Editing a minibinder against the nicotinate dehydrogenase FAD-subunit

The target is the nicotinate dehydrogenase FAD-subunit from the Terrabacteria group, possibly a single domain of it.

Target sequence: MFDINELKEAETLEEALKLLNENNNFKIICGGTDILIKLRHGKMESVNLLSIRNIDCLKGIKLLEDNTISIGAVTNFSEIFRNEIINEKIPILSEAAVSMGGPQIRNIATIGGNICNGAVSADSVPALFALNALLKLKSVNGERIVEIRDFYNGPGKVKIDKNEILTEVLIKEKEYINKQGKYIKFTNRNALDISMLGVAIVCEENKGEINDLRIALGVAAPIPLRCIKAEAYGIGKKYSESVINNIATIAMNESSPRNSWRGSKDYRLHLIKTLIKKIMKENFIYNEVNFCE

Starting binder: SRVADFLSRLREAIGGNERLLRMVEEVLSIPPSFEAIERFYRENPDLLEVYEARLEVIERVRNQKVKDQLLRILLEDQEIAFRSYVRQNQ

Co-folded model of the target and the binder:
Amino acid sequence: MFDINELKEAETLEEALKLLNENNNFKIICGGTDILIKLRHGKMESVNLLSIRNIDCLKGIKLLEDNTISIGAVTNFSEIFRNEIINEKIPILSEAAVSMGGPQIRNIATIGGNICNGAVSADSVPALFALNALLKLKSVNGERIVEIRDFYNGPGKVKIDKNEILTEVLIKEKEYINKQGKYIKFTNRNALDISMLGVAIVCEENKGEINDLRIALGVAAPIPLRCIKAEAYGIGKKYSESVINNIATIAMNESSPRNSWRGSKDYRLHLIKTLIKKIMKENFIYNEVNFCE
Amino acid sequence: SRVADFLSRLREAIGGNERLLRMVEEVLSIPPSFEAIERFYRENPDLLEVYEARLEVIERVRNQKVKDQLLRILLEDQEIAFRSYVRQNQ
């Protein structure tokens, strides 16, 4: 059992950072699917909560002067799904956002909460991995920027200091310009749409050659996974059915899915291979090339 | 019903807090019926599951000020979600 001794509600980032600096045993709460649900399963301990849900500077989506896309950490998934910048420049993130729960969950779940939850099944994280997203973390002492794929320390564990707040997600122009992306979430309908696998692929193809390839998987390893070996194999290759099959096989071999009551390890391995092949055959062709090799 | 059980537990947790009771009354005035709220939760069972989990935590909180703050936040979230639902179904 647990108890909550104090709830502070910060209205500015400066107030929130000051509170953390003075007393860093606060846990951050913002969206409706956050820390409270985790506490339900924990053993008894005294916790203090700091709400950042009303801090306006942590909300919204902007295109910066250098064409970096900035997403405030307290931005909900409904806002992301509907946003013109996201839909025009990085629609893979809109695809991930719309797959996030039902419509009303998307109105309360935030991108920052999704990232910091540390759950391997967090729906936005594979898309953000494929976009090489950067995370801005602030404290009273300054800020640091980290790559999202370096942010995870194990199941349910993230590399955020107790005096830090995740304030925004940044996606640089070079990570999205002239690239296509696709996100697919595979679910078990009988399990209330519990995710069995998430696949995010960003690809740049030019005249049949793969110039850039990023493959990120959710629910396929203890933490979110970039398929580095599959990517390294594919970059520089001509886009063909045999190359796609090899990419999918290598990515499958990089994964380590677990048996669960909703699907076996073998079934998930098959899905990884199948969905990667499907995405690459159907979504990333520069010209309509015949795959009869 | 599961929705009726949730709403009954929510009402019990609110108790006599006049501010929280007014928040409930404001939500009920946006379409003026219990039926509309039941339909909302029936069509959004994942949201109901989240709110049930939050209420379970809130019910265990010993500090009444904290409990009332968490209840207020839950009611604010419910109002926002319900207004969005009503607008999308017009």

Every structure and binding effect described here was computed rather than measured.

Candidate 1. On this prediction, Y51F/I73Q made binding stronger, and the candidate became the baseline. In binder helix 4, Y51 had only grazed target I108, whereas F51 packed against it. In helix 5, Q73 kept the isoleucine's contact with target R53 and added hydrogen bonds to target E9 and S51. Either edit could have supplied the gain.

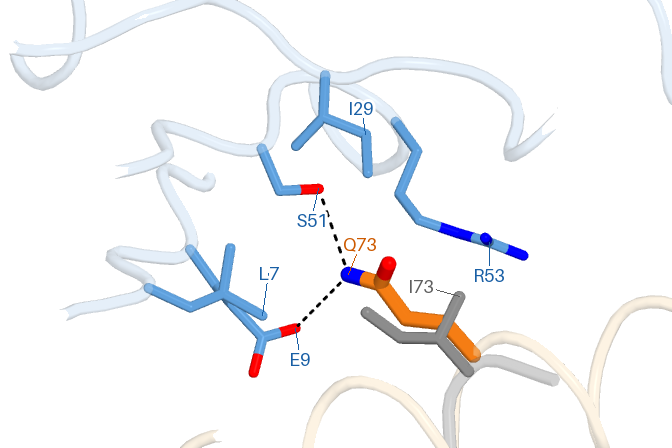
I73Q beside target E9, S51 and R53, with the old side chain gray, the new one orange and target residues blue. Here and below, any dashes link polar atoms that lie close in one sampled model; a bond that most other predictions lack is treated as absent in the text.

Candidate 2. Engineered into the baseline, D46S/L70W greatly loosened predicted binding and was discarded. The short serine in helix 4 lost the aspartate's hydrogen bond to the target G102 backbone. In helix 5, W70 reached beyond target L7 to I29, S51 and E9, but the binder shifted, and its A53 and V57 left target R40. The bulky ring may have gained contacts at its neighbors' expense.

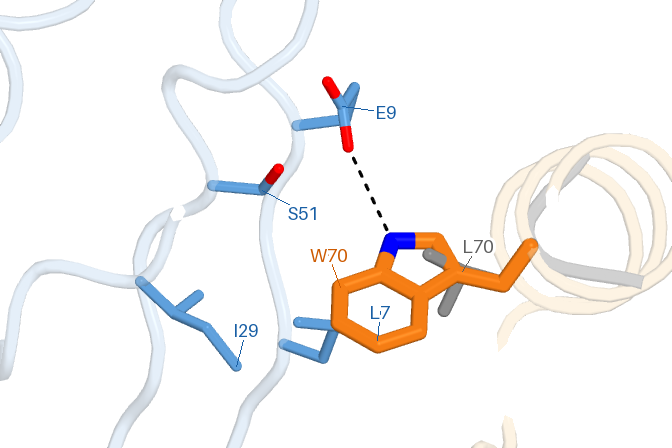
L70W near target L7, E9, I29 and S51, with the old binder laid onto the new pose.

Candidate 3. Binding-wise, the V61Y/R62K/E76Q variant was severely impaired in the model, so the baseline stood. In the loop between helices 4 and 5, V61 had packed on target I4, and the backbone of R62 had hydrogen-bonded to target D3. Y61 and K62 only brushed the target. In helix 5, neutral Q76 gave up the glutamate's salt bridge to target R53.

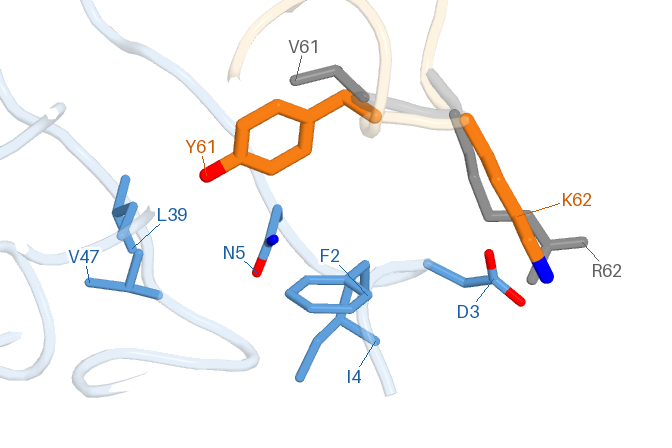
V61Y and R62K near target F2, D3, I4 and N5.

Candidate 4. When R54H/R60I was tried, modelled binding dropped sharply, and neither edit was kept. Both sat in helix 4. H54 still touched target L36 but no longer G32, while I60 met target F2 as the arginine had. The binder shifted and lost packing on target Q104, I105 and R40. Moving a positive charge away from target R53 was apparently not enough to compensate.

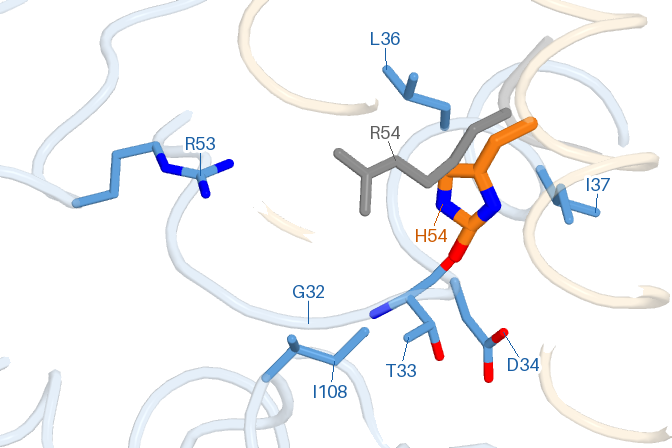
R54H near target G32, L36 and R53.

Candidate 5. After V66I/E76R, predicted affinity was lower, and the baseline remained. The larger I66 in helix 5 added target N5 to the valine's contacts with I4, E6 and L7. However, the adjoining loop lost its hydrogen bonds to target D3 and N5, although binder R62 gained a salt bridge to D3. Charge reversal at 76 removed the salt bridge to target R53 and left no stable contact.

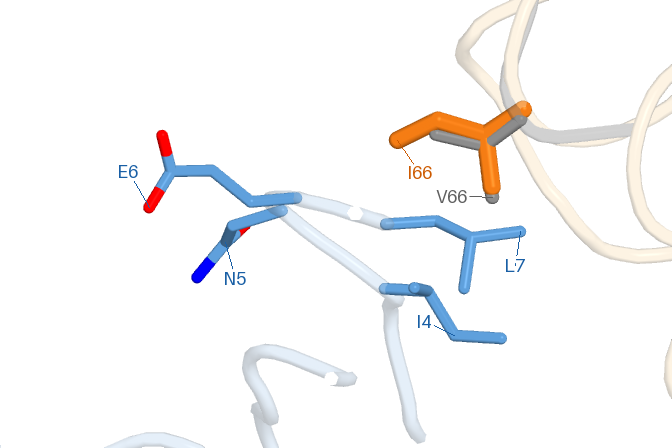
V66I beside target I4, N5, E6 and L7.

Candidate 6. For N44Q/V61Y, the computed direction of binding was steeply downward, and the pair was dropped. Both loop residues had packed on the target, N44 on Q104 and V61 on I4. The variant could not be placed reliably, so its contacts offered no explanation. This second setback involving Y61 hinted that the loop suited a compact side chain.

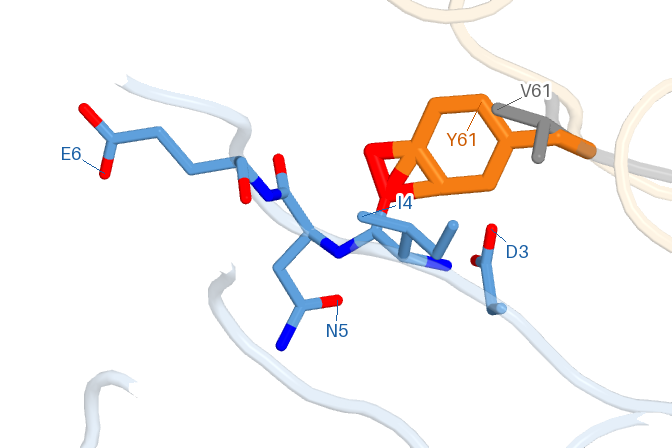
V61Y near target D3, I4, N5 and E6.

Candidate 7. V66I/R72N/E76Y, all in helix 5, was predicted to make binding much weaker and was set aside. I66 touched the same target residues as valine, but the two uncharged replacements removed salt bridges, from binder R72 to target E9 and from binder E76 to target R53. Hydrogen bonds to target N5, L7 and S51 also vanished, suggesting that the polar network had loosened as a whole.

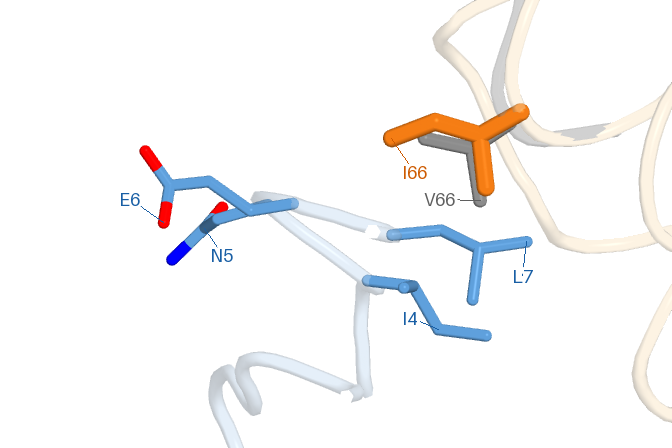
V66I beside target I4, N5, E6 and L7.

Candidate 8. Built into the baseline, R54M/Q73M roughly preserved predicted binding and was not adopted. M54 kept the packing on target G32 and L36, added T33, and removed a positive charge near target R53. M73 traded hydrogen bonds to target E9 and S51 for packing on L7 and E9. Flexible nonpolar chains may have been tolerated at both sites, or a gain may have masked a loss.

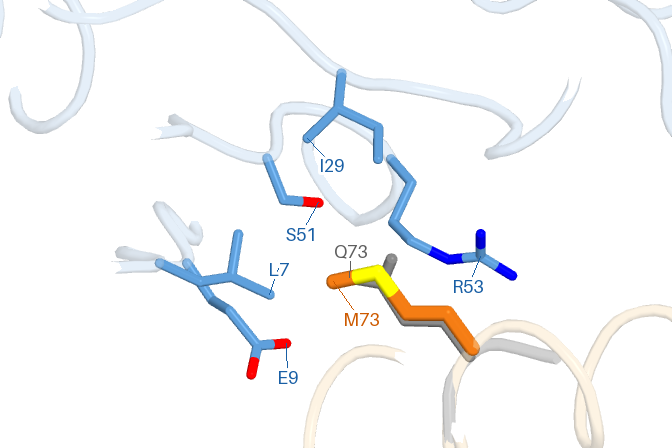
Q73M near target L7, E9, S51 and R53.

Candidate 9. The R60Y/L70F variant was heavily impaired in predicted binding, leaving the baseline in place. Binder R60 had rested on target F2, and binder L70 on target L7. With aromatic rings at both positions, no dependable complex emerged. Crowding at 70 would fit the earlier tryptophan result, though neither ring there was tested alone.

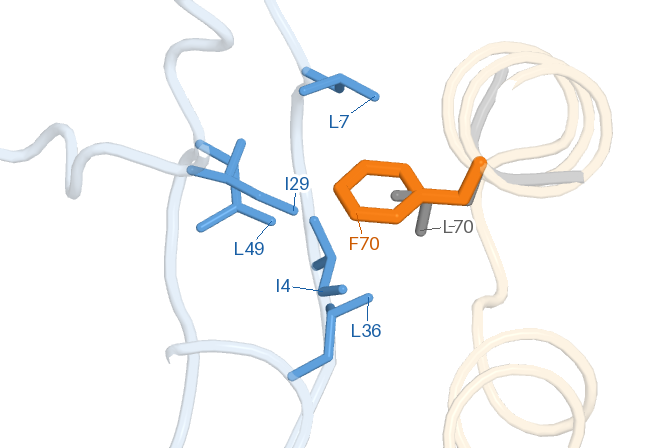
L70F near target L7, I29 and L36, with the variant laid onto the earlier design's pose.

Candidate 10. With L47F/F51Y in helix 4, binding fell in the model, and both edits were rejected. F47 kept the leucine's contact with target Q104 but lost I105, as did neighboring binder D46. The restored Y51 still packed on target I108, so the visible damage pointed more toward a poor fit of the rigid ring at 47.

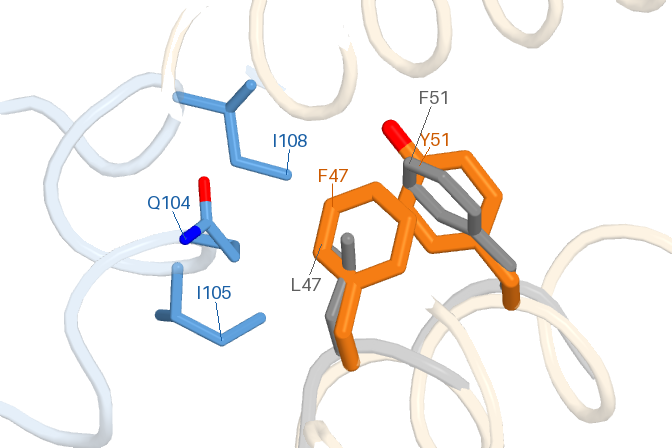
L47F and F51Y near target Q104, I105 and I108.

Candidate 11. After E26R/V50L, predicted affinity was higher, and both edits entered the baseline. Position 26, in helix 2, made no lasting target contact with either side chain. In helix 4, L50 kept the valine's packing on target T33 and I105 and also reached I37. Fuller coverage of this largely nonpolar patch was the likelier cause, though a longer-range charge effect could not be excluded.

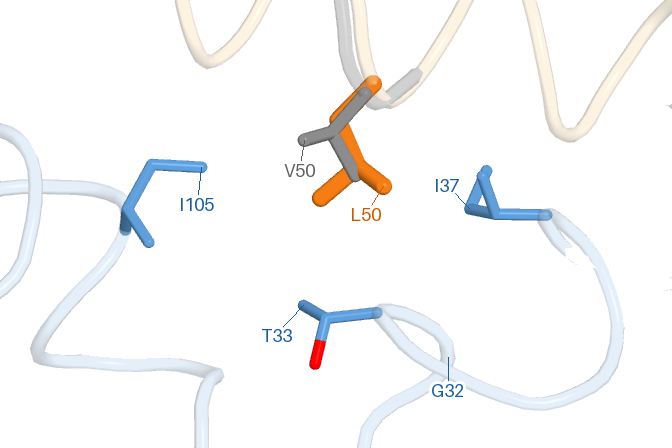
V50L near target T33, I37 and I105.

Candidate 12. For A53K/D68N, predicted binding moved downward, and the baseline was retained. K53 in helix 4 added packing on target I37 but placed a positive charge beside target R40. Position 68 in helix 5 had no stable contact before or after. Elsewhere, binder L50 left target T33, binder R54 left target L36, and binder Q73 lost its hydrogen bond to target E9.

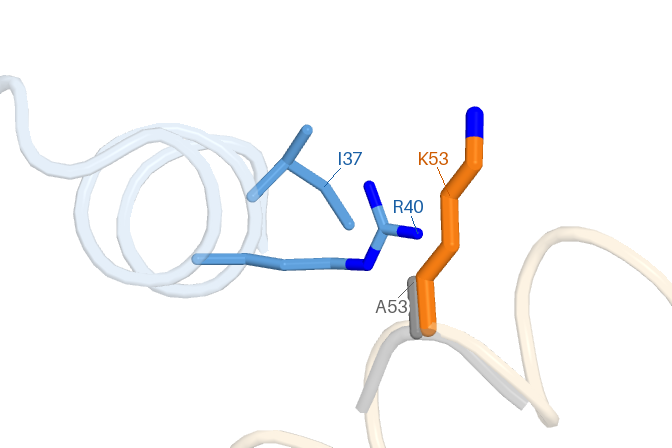
A53K beside target I37 and R40.

Candidate 13. On this prediction, P45E/A53K/A81V strengthened binding, and all three edits joined the baseline. K53 again touched target I37 and sat near the like charge of R40. V81 in helix 5 packed on target Q104, as alanine had, while position 45 in helix 4 stayed without steady contact. Some packing on target I105 and L36 was lost, so the contacts did not explain the gain. Since A53K appeared in both a loss and a gain, its companions probably mattered.

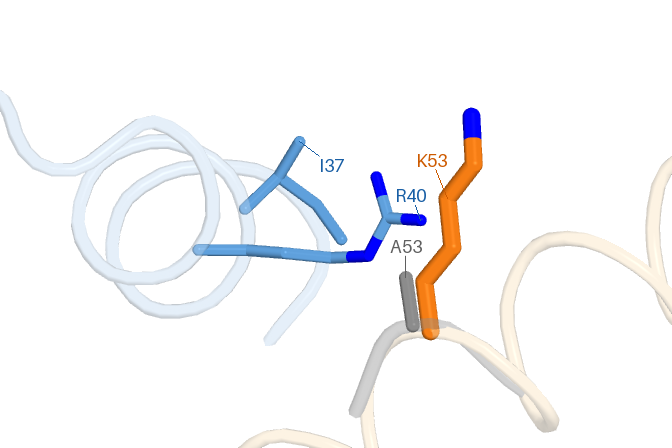
A53K next to target I37 and R40.

Candidate 14. Introduced into helix 5, L70K/S84A drastically loosened predicted binding and was not carried forward. L70 had packed on target L7, and S84 had hydrogen-bonded to target N107. No trustworthy binding arrangement was found for the variant. Putting a charge in a nonpolar site and removing a bonding hydroxyl were both plausible costs.

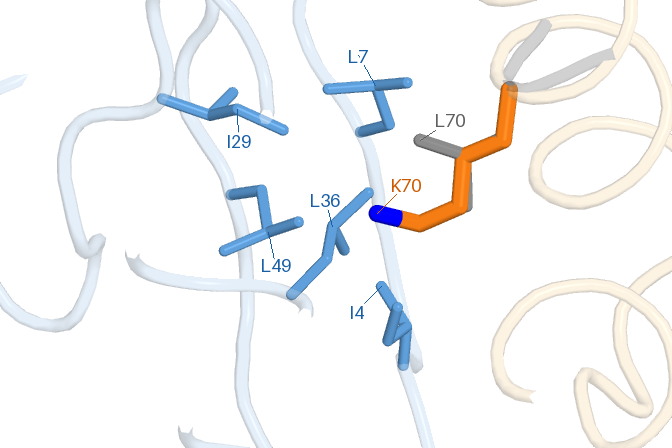
L70K near target L7, I29 and L36, with the variant laid onto the earlier design's pose.

Candidate 15. The V57L/V66T variant was essentially unchanged in modelled binding, so the baseline stayed. In helix 4, L57 kept target F2 but lost the valine's contacts with L36 and R40. T66, similar in shape to valine, left target L7 but hydrogen-bonded to the target N5 backbone. That bond may have offset the reduced packing.

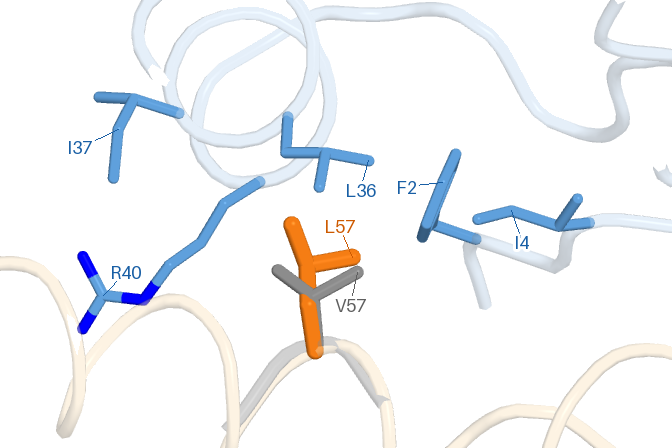
V57L near target F2, L36 and R40.

Candidate 16. When K53D/V66H/Q73D was tried, computed binding plunged, and the edits were discarded. Binder D53 and D73 formed salt bridges with target R40 and R53, respectively, but D73 also lay near negatively charged target E9 and lost the hydrogen bond to target S51. H66 hydrogen-bonded to the target L7 backbone while leaving I4, and the binder loop lost its hydrogen bonds to target D3 and N5. These disruptions seemed to outweigh the new salt bridges.

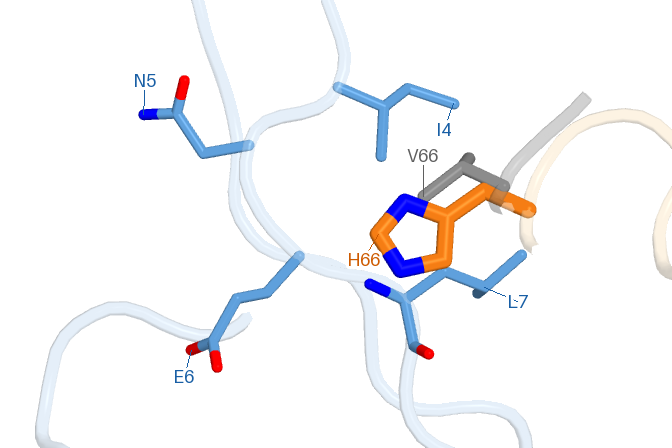
V66H near target I4, N5, E6 and L7.

The best design was candidate 13, which carried E26R/P45E/V50L/Y51F/A53K/I73Q/A81V. It was predicted to bind far better than the starting binder, with a confidently modelled interface.

Final binder: SRVADFLSRLREAIGGNERLLRMVERVLSIPPSFEAIERFYRENEDLLELFEKRLEVIERVRNQKVKDQLLRQLLEDQEIVFRSYVRQNQ

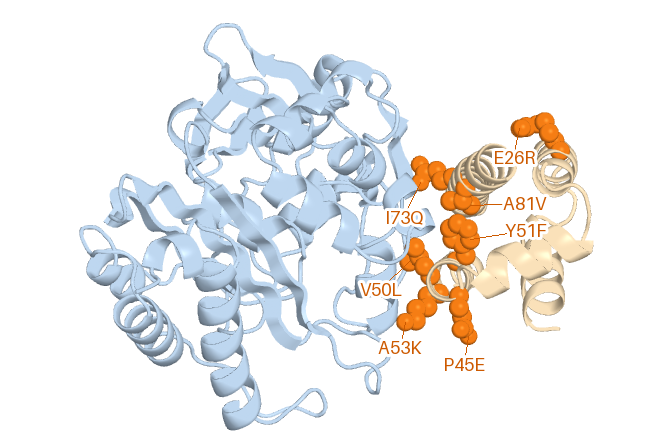
The final complex, with the target pale blue, the binder pale orange and side chains that differ from the start as orange spheres.

The predictions favored moderately sized nonpolar side chains along binder helix 4: L47 on target Q104 and I105, L50 on target T33 and I37, and V57 on target F2, L36 and R40, with the aromatic F51 on target I108. Along the target's N-terminal stretch, they favored V61 on I4, a small valine or possibly threonine at 66, and L70 on L7.

Around that packing, the favored design held hydrogen bonds from binder D46, R62, N63, Q69 and S84 to target G102, D3, N5, L7 and N107, respectively. Its salt bridges joined binder E56 to target R40, binder R72 to target E9, and binder E76 and D77 to target R53. Position 73, between the opposite charges of target E9 and R53, seemed to suit a neutral side chain such as glutamine.

The predictions disfavored candidates with aromatic rings at 47, 61 or 70, lysine at 70, anything larger than valine at 66, or loss of the acid at 76. Because edits always came in groups, these preferences remain inferences. Overall, the modelled target rewarded modest additions to packing that left the loop's hydrogen bonds and the existing salt bridges intact.